The target is an SCP2 domain-containing protein from Noviherbaspirillum cavernae.

Target sequence: MASRHTEGNMDQDTIALQQWIQAQTGIKRNAPGLAGIAGRLLLQVNGMQVAVMQIDDGFLELTNDSSDADAVSNFLDVVSIVDFLTGTLNPAVAMLQGKMDANGDLYFTVKTLFGLQVGQPFDPVEFMRENGDA

Starting nanobody sequence, numbered sequentially: QVQLVESGGGLVQAGDSLRLSCAASGLTGSILLMGWFRQAPGREREFVASIFVTFGKKYGTDSVKGRFAISRDNAKNTMYLQMNSLKPEDTAVYYCAALVVYSDGTPEPYWGQGTQVTVSS

Predicted structure:
Amino acid sequence: MASRHTEGNMDQDTIALQQWIQAQTGIKRNAPGLAGIAGRLLLQVNGMQVAVMQIDDGFLELTNDSSDADAVSNFLDVVSIVDFLTGTLNPAVAMLQGKMDANGDLYFTVKTLFGLQVGQPFDPVEFMRENGDA
Amino acid sequence: QVQLVESGGGLVQAGDSLRLSCAASGLTGSILLMGWFRQAPGREREFVASIFVTFGKKYGTDSVKGRFAISRDNAKNTMYLQMNSLKPEDTAVYYCAALVVYSDGTPEPYWGQGTQVTVSS
């Protein structure tokens, strides 16, 4: 079966991403790779704002408030932002091969990309999890 | 105008070593990172290794780990890729890339024209 669920099937992928991000809103996570880092990173996919990642010295949280962001990361597609969140997006690939456009405090952005590789505070399977009692 | 010029490619035998160089000129901003990418015929361009200048971090893809080493001359804007124990699957055009950050915070990527590395068995 030829896969039709690659980057060309954005409606389903976009819905899953939006549901996952909404479920993460307000949840504070341990992010040991972000120790000593503080700031707000606005996350976009194809120019559409999807969340703000708030980072506070080894803890992170996804919020819906986009004001006062220190940097903006605009991802090419859903795969790229999921790779970013799960700590598998290489910063050189992201910024040189067009997976992510970065604006604002780029040093904060790069530190965040490196920091998410440590401890991997997000697991890609999490956004597929039903909110049912297991 | 920023220019990246690769050199050091060539035809070698499996097991041989090569050293690639990438010289950056025309800089009016600061290099945030430099990296090597490669593209074999019929394949997508793939990441090989990078060095993040300000952070002092080096990063390499798993398939070259232990065989390739990236470095930079601090006195020059020149990056190197030492390629040891070369294999036929390392055959590709190798591209140098840099991300330059300007005083207004704007990042701009730059790419070299590429240098051919051919490894015969």

Every structure and binding effect described here is predicted by computation rather than measured.

Problem 1. Each trial modifies the parent, the best design so far. How do the binder replacements Y59T in CDR2 and L99K in CDR3 affect the starting design?

Solution. Predicted binding is far weaker, and no reliable complex emerges. In the parent, Tyr59 rests against target Asn90, and Leu99 against the target's helical Met95 and Leu96. Burying a charge on that nonpolar pair is probably costly, although neither replacement is tested alone.

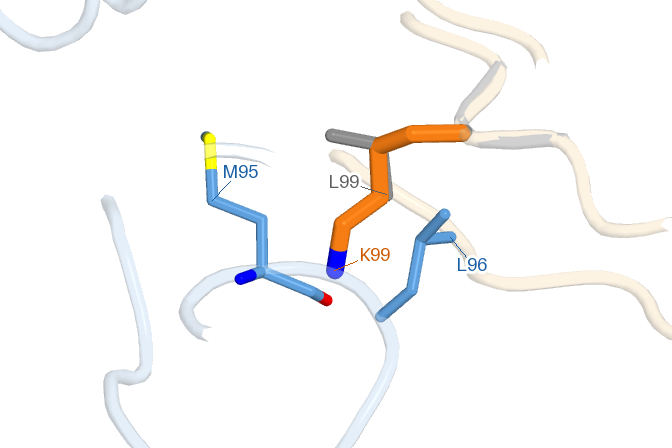
L99K is laid onto the parent's pose, with the old side chain gray, the new one orange, and target Met95 and Leu96 blue. Only one of the repeated predictions is pictured each time, with dashes for its possible hydrogen bonds; a bond that most other predictions lack is treated as absent in the text.

Problem 2. What follows from L33T in CDR1 with G105A in CDR3?

Solution. The variant greatly underperforms in silico and cannot be placed with confidence. The parent's Leu33 covers target Ala92 and Leu96, while its Gly105 only grazes target Gly104 and Leu106. Threonine may sacrifice hydrophobic contact, or alanine may restrict the loop.

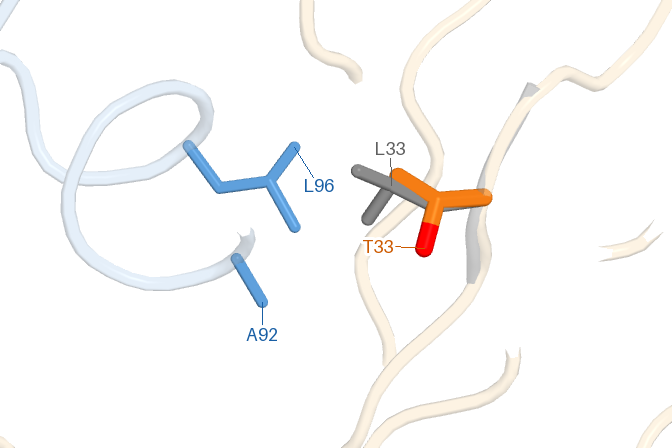
L33T is overlaid on the parent's pose near target Ala92 and Leu96.

Problem 3. What does K57F in CDR2 do?

Solution. It is predicted to be neutral, so the parent stays. Both side chains lie against target Phe114, suggesting that lysine's hydrocarbon stem serves about as well as a ring here.

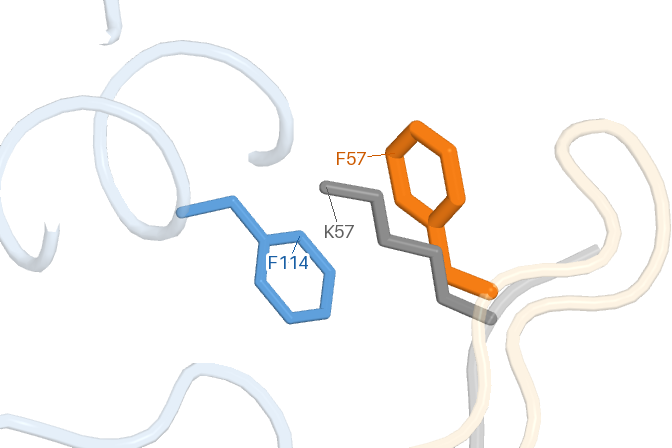
K57F is shown beside target Phe114.

Problem 4. How does L32Y in CDR1 fare?

Solution. It is predicted to be beneficial and is carried forward. Leu32 contacts target Tyr107, whereas Tyr32 meets target Leu106, from which binder Pro107 eases away. Target Leu96 gains packing from binder Pro109 and a backbone hydrogen bond from binder Trp111. The larger ring may therefore help partly by resettling the surrounding interface.

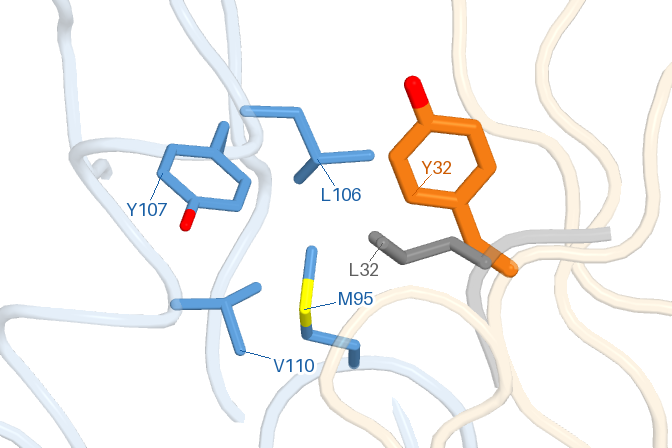
L32Y appears among target Met95, Leu106, Tyr107 and Val110.

Problem 5. What is the effect of L99F in CDR3?

Solution. The variant is expected to be a much weaker binder, with no dependable pose. Phenylalanine preserves hydrophobicity, so its rigid bulk probably fits target Met95 and Leu96 less well than leucine does.

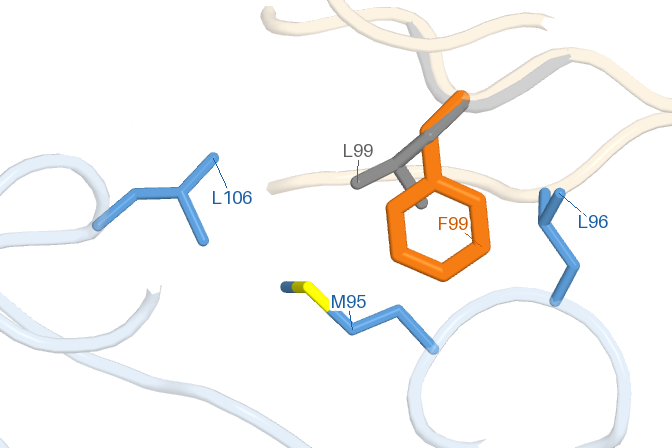
L99F is superimposed on the parent's pose by target Met95, Leu96 and Leu106.

Problem 6. What happens when Y32D in CDR1 joins S50A, F52L and F55P in CDR2?

Solution. Predicted binding is far weaker, and the binding mode is unresolved. Binder Ser50 contributes little contact, but the parent's Tyr32, Phe52 and Phe55 together cover target Pro91, Ala92 and the helix face from Leu106 to Phe114. Removing those rings while adding a charge and a proline could disrupt packing in several ways.

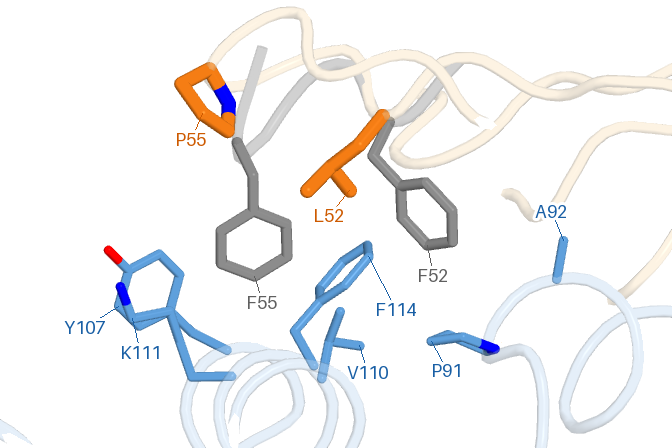
F52L and F55P are laid onto the parent's pose near target Pro91, Ala92, Tyr107, Val110, Lys111 and Phe114.

Problem 7. How does P107K in CDR3 compare with the parent?

Solution. It underperforms in silico. Pro107 only brushes target Ala102 and Leu106, whereas Lys107 engages a target strand through a salt bridge to Asp101 and hydrogen bonds to Asn103 and the Ala102 backbone. However, the pose shifts. Despite fresh packing on target Met95 and Leu106, binder Phe37, Phe47 and Phe52 lose contact with target Gln97, Ala92 and Pro91, respectively, which may outweigh the gains.

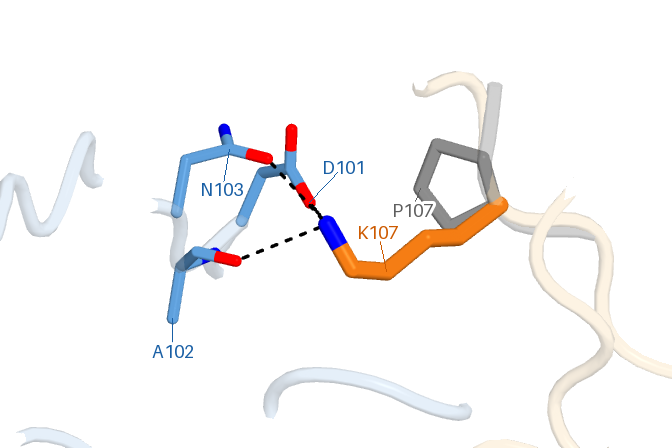
P107K is shown near target Asp101, Ala102 and Asn103, with the parent laid onto the new pose.

Problem 8. What about P107K together with P109N, both in CDR3?

Solution. Predicted binding is essentially unchanged, and the parent stays. Lys107 again bonds to target Asp101 and Ala102. Asn109 keeps proline's contact with target Leu96 and hydrogen-bonds to the target's Met95 backbone, while binder Trp111 loses its hydrogen bond. Given trial 7, asparagine appears to offset the cost of P107K.

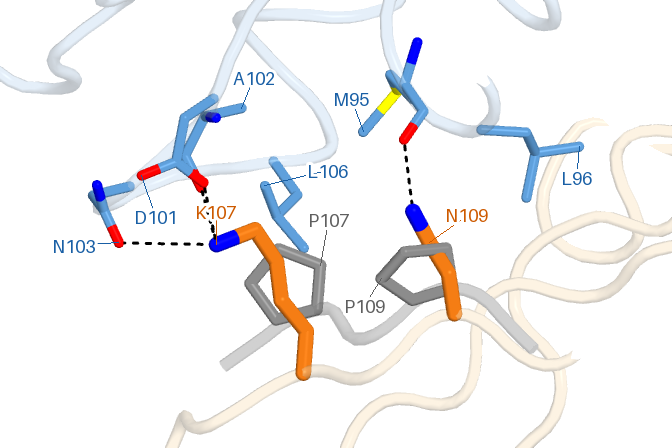
P107K and P109N appear with target Met95, Leu96, Asp101, Ala102, Asn103 and Leu106.

Problem 9. What results from S50W in CDR2 and A98M in CDR3?

Solution. The pair is predicted to be strongly deleterious, leaving no credible pose. Binder Ser50 and Ala98 lie just within reach of target Ala92 and Leu96, respectively. Larger side chains may crowd the interface or the nanobody's own fold.

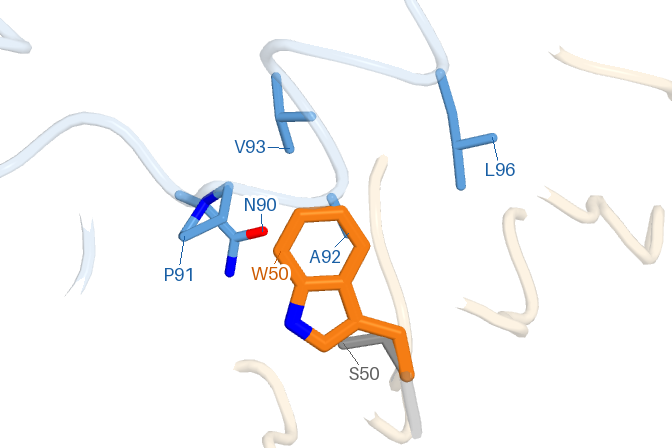
S50W is overlaid on the parent's pose near target Asn90, Pro91, Ala92, Val93 and Leu96.

Problem 10. How does the design respond to L99T and P107K in CDR3?

Solution. It underperforms by a wide margin in silico, and its placement is uncertain. P107K alone costs less, which implicates L99T. Short, polar threonine probably cannot match leucine against target Met95 and Leu96.

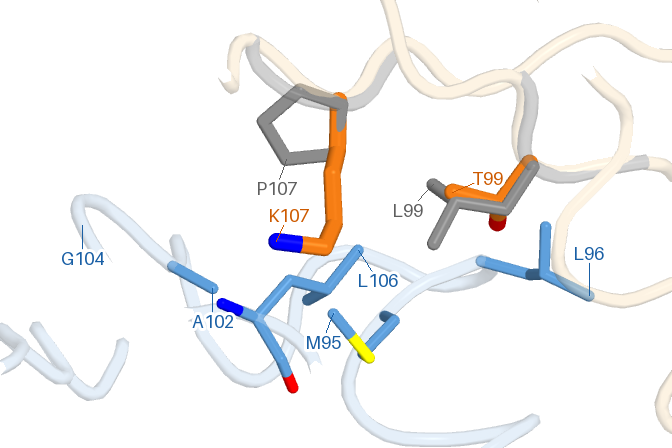
L99T and P107K are laid onto the parent's pose by target Met95, Leu96, Ala102, Gly104 and Leu106.

Problem 11. What do F55I and K57F in CDR2 do alongside P107K and P109N in CDR3?

Solution. The variant is expected to be a stronger binder and becomes the parent. Phe55 spans target Tyr107, Val110, Lys111 and Phe114, whereas Ile55 settles on target Leu106 and Val110, and Phe57 covers target Val110 and Phe114. Lys107 bonds to the strand as in trial 7, and Asn109 hydrogen-bonds to the target's Leu96 backbone. Elsewhere, binder Phe52 trades target Pro91 and Ala92 for Met95. The new CDR2 side chains may share the helix more effectively, but F55I is never isolated, so credit belongs to the combination.

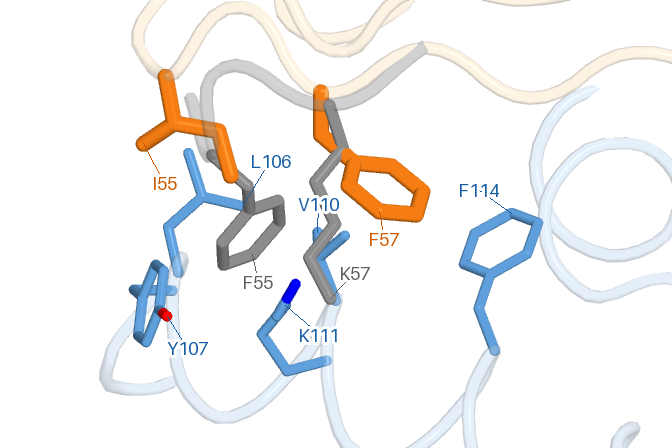
F55I and K57F face target Leu106, Tyr107, Val110, Lys111 and Phe114, with the parent laid onto the new pose.

Problem 12. How do Y32L in CDR1 and T54M in CDR2 fare?

Solution. Predicted binding is weaker. Leu32 still contacts target Leu106, while Met54 gives up threonine's light touch there and finds no lasting partner. Trial 4 suggests that losing tyrosine matters, though methionine may contribute.

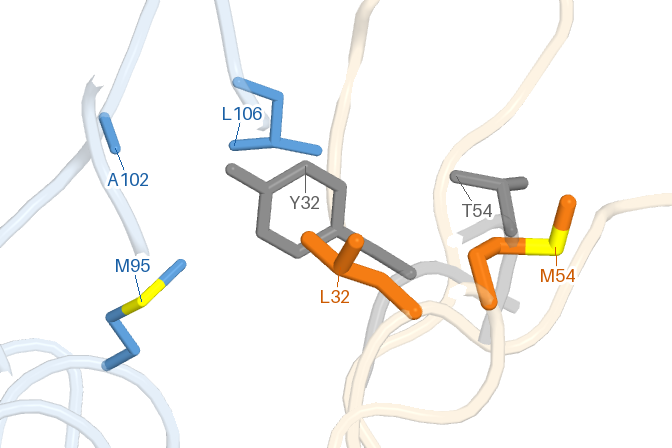
Y32L and T54M are shown with target Met95, Ala102 and Leu106.

Problem 13. What comes of Y32E and G35R, both in CDR1?

Solution. They are predicted to be highly deleterious, yielding no trustworthy complex. The parent's Tyr32 leans on target Leu106, and its Gly35 skims target Leu96. Both replacements would put charge beside a leucine, a likely mismatch.

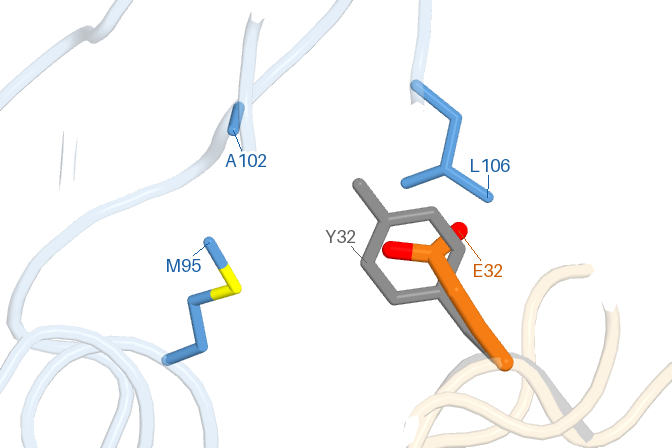
Y32E is overlaid on the parent's pose near target Met95, Ala102 and Leu106.

Problem 14. What does G35D in CDR1 do on its own?

Solution. Predicted binding is much weaker, again without a convincing pose. The space beside target Leu96 probably suits glycine because it tolerates little bulk or charge, though this trial cannot distinguish the two.

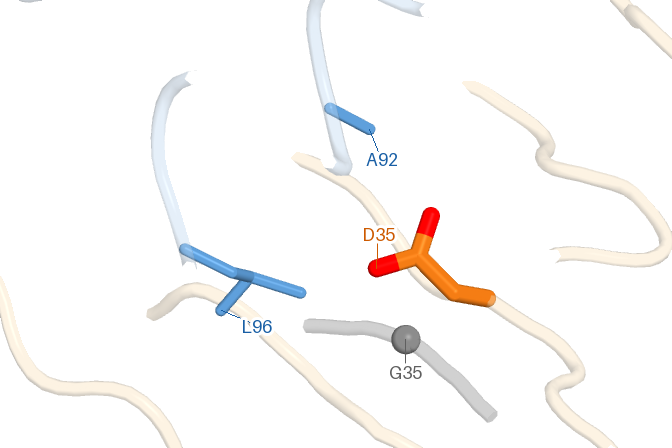
G35D appears beside target Ala92 and Leu96.

Problem 15. What is the effect of V53W and Y59N in CDR2?

Solution. The variant greatly outperforms the parent in silico, and both replacements are kept. Tyr59 rests against target Asn90 and Phe114, whereas Asn59 hydrogen-bonds to the former while still touching the latter. Binder Phe52 also regains target Ala92. The amide pairing plausibly helps. Neither Val53 nor Trp53 makes a persistent target contact, but an indirect effect on the loop remains possible.

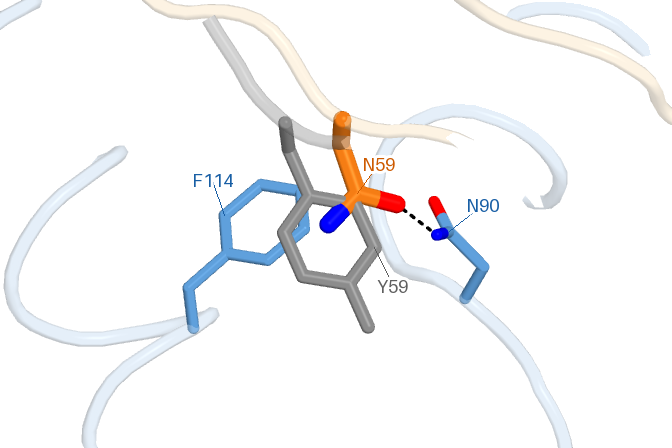
Y59N is shown with target Asn90 and Phe114.

The best design carries L32Y, V53W, F55I, K57F, Y59N, P107K and P109N. Its interface is modelled with confidence, and its predicted binding is far stronger than the starting design's.

Final sequence: QVQLVESGGGLVQAGDSLRLSCAASGLTGSIYLMGWFRQAPGREREFVASIFWTIGFKNGTDSVKGRFAISRDNAKNTMYLQMNSLKPEDTAVYYCAALVVYSDGTKENYWGQGTQVTVSS

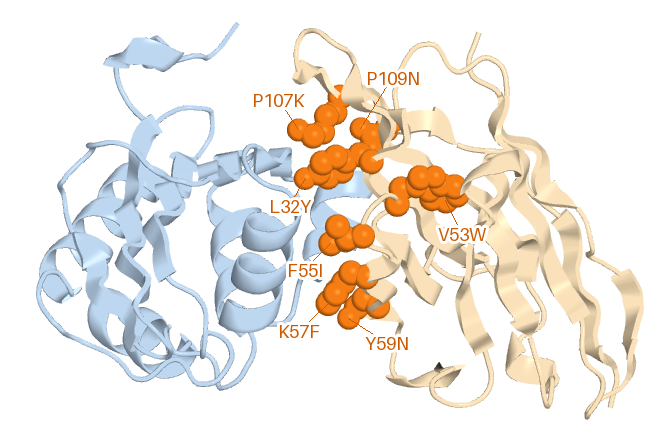
The final complex shows the target in pale blue and the binder in pale orange, with side chains that differ from the start as orange spheres.

Against this target, the predictions favor a closely fitted hydrophobic surface. Binder Leu33, Leu99 and the framework's Phe37 and Phe47 cover the target's helical Ala92, Val93, Met95 and Leu96. Binder Tyr32, Phe52, Ile55 and Phe57 supply aromatic or branched side chains for the target helix from Leu106 to Phe114.

Polar contacts are favored around that surface, in the combinations tested: binder Asn59 with target Asn90, binder Asn109 with the target's Met95 and Leu96 backbone, and binder Lys107 with the target strand at Asp101. The predictions argue for keeping the binder's Leu99 and Gly35, and against introducing Lys107 alone or placing charge beside the nonpolar patch. Less directly, they discourage bulk at binder positions 50 and 98 and the removal of several interface rings at once.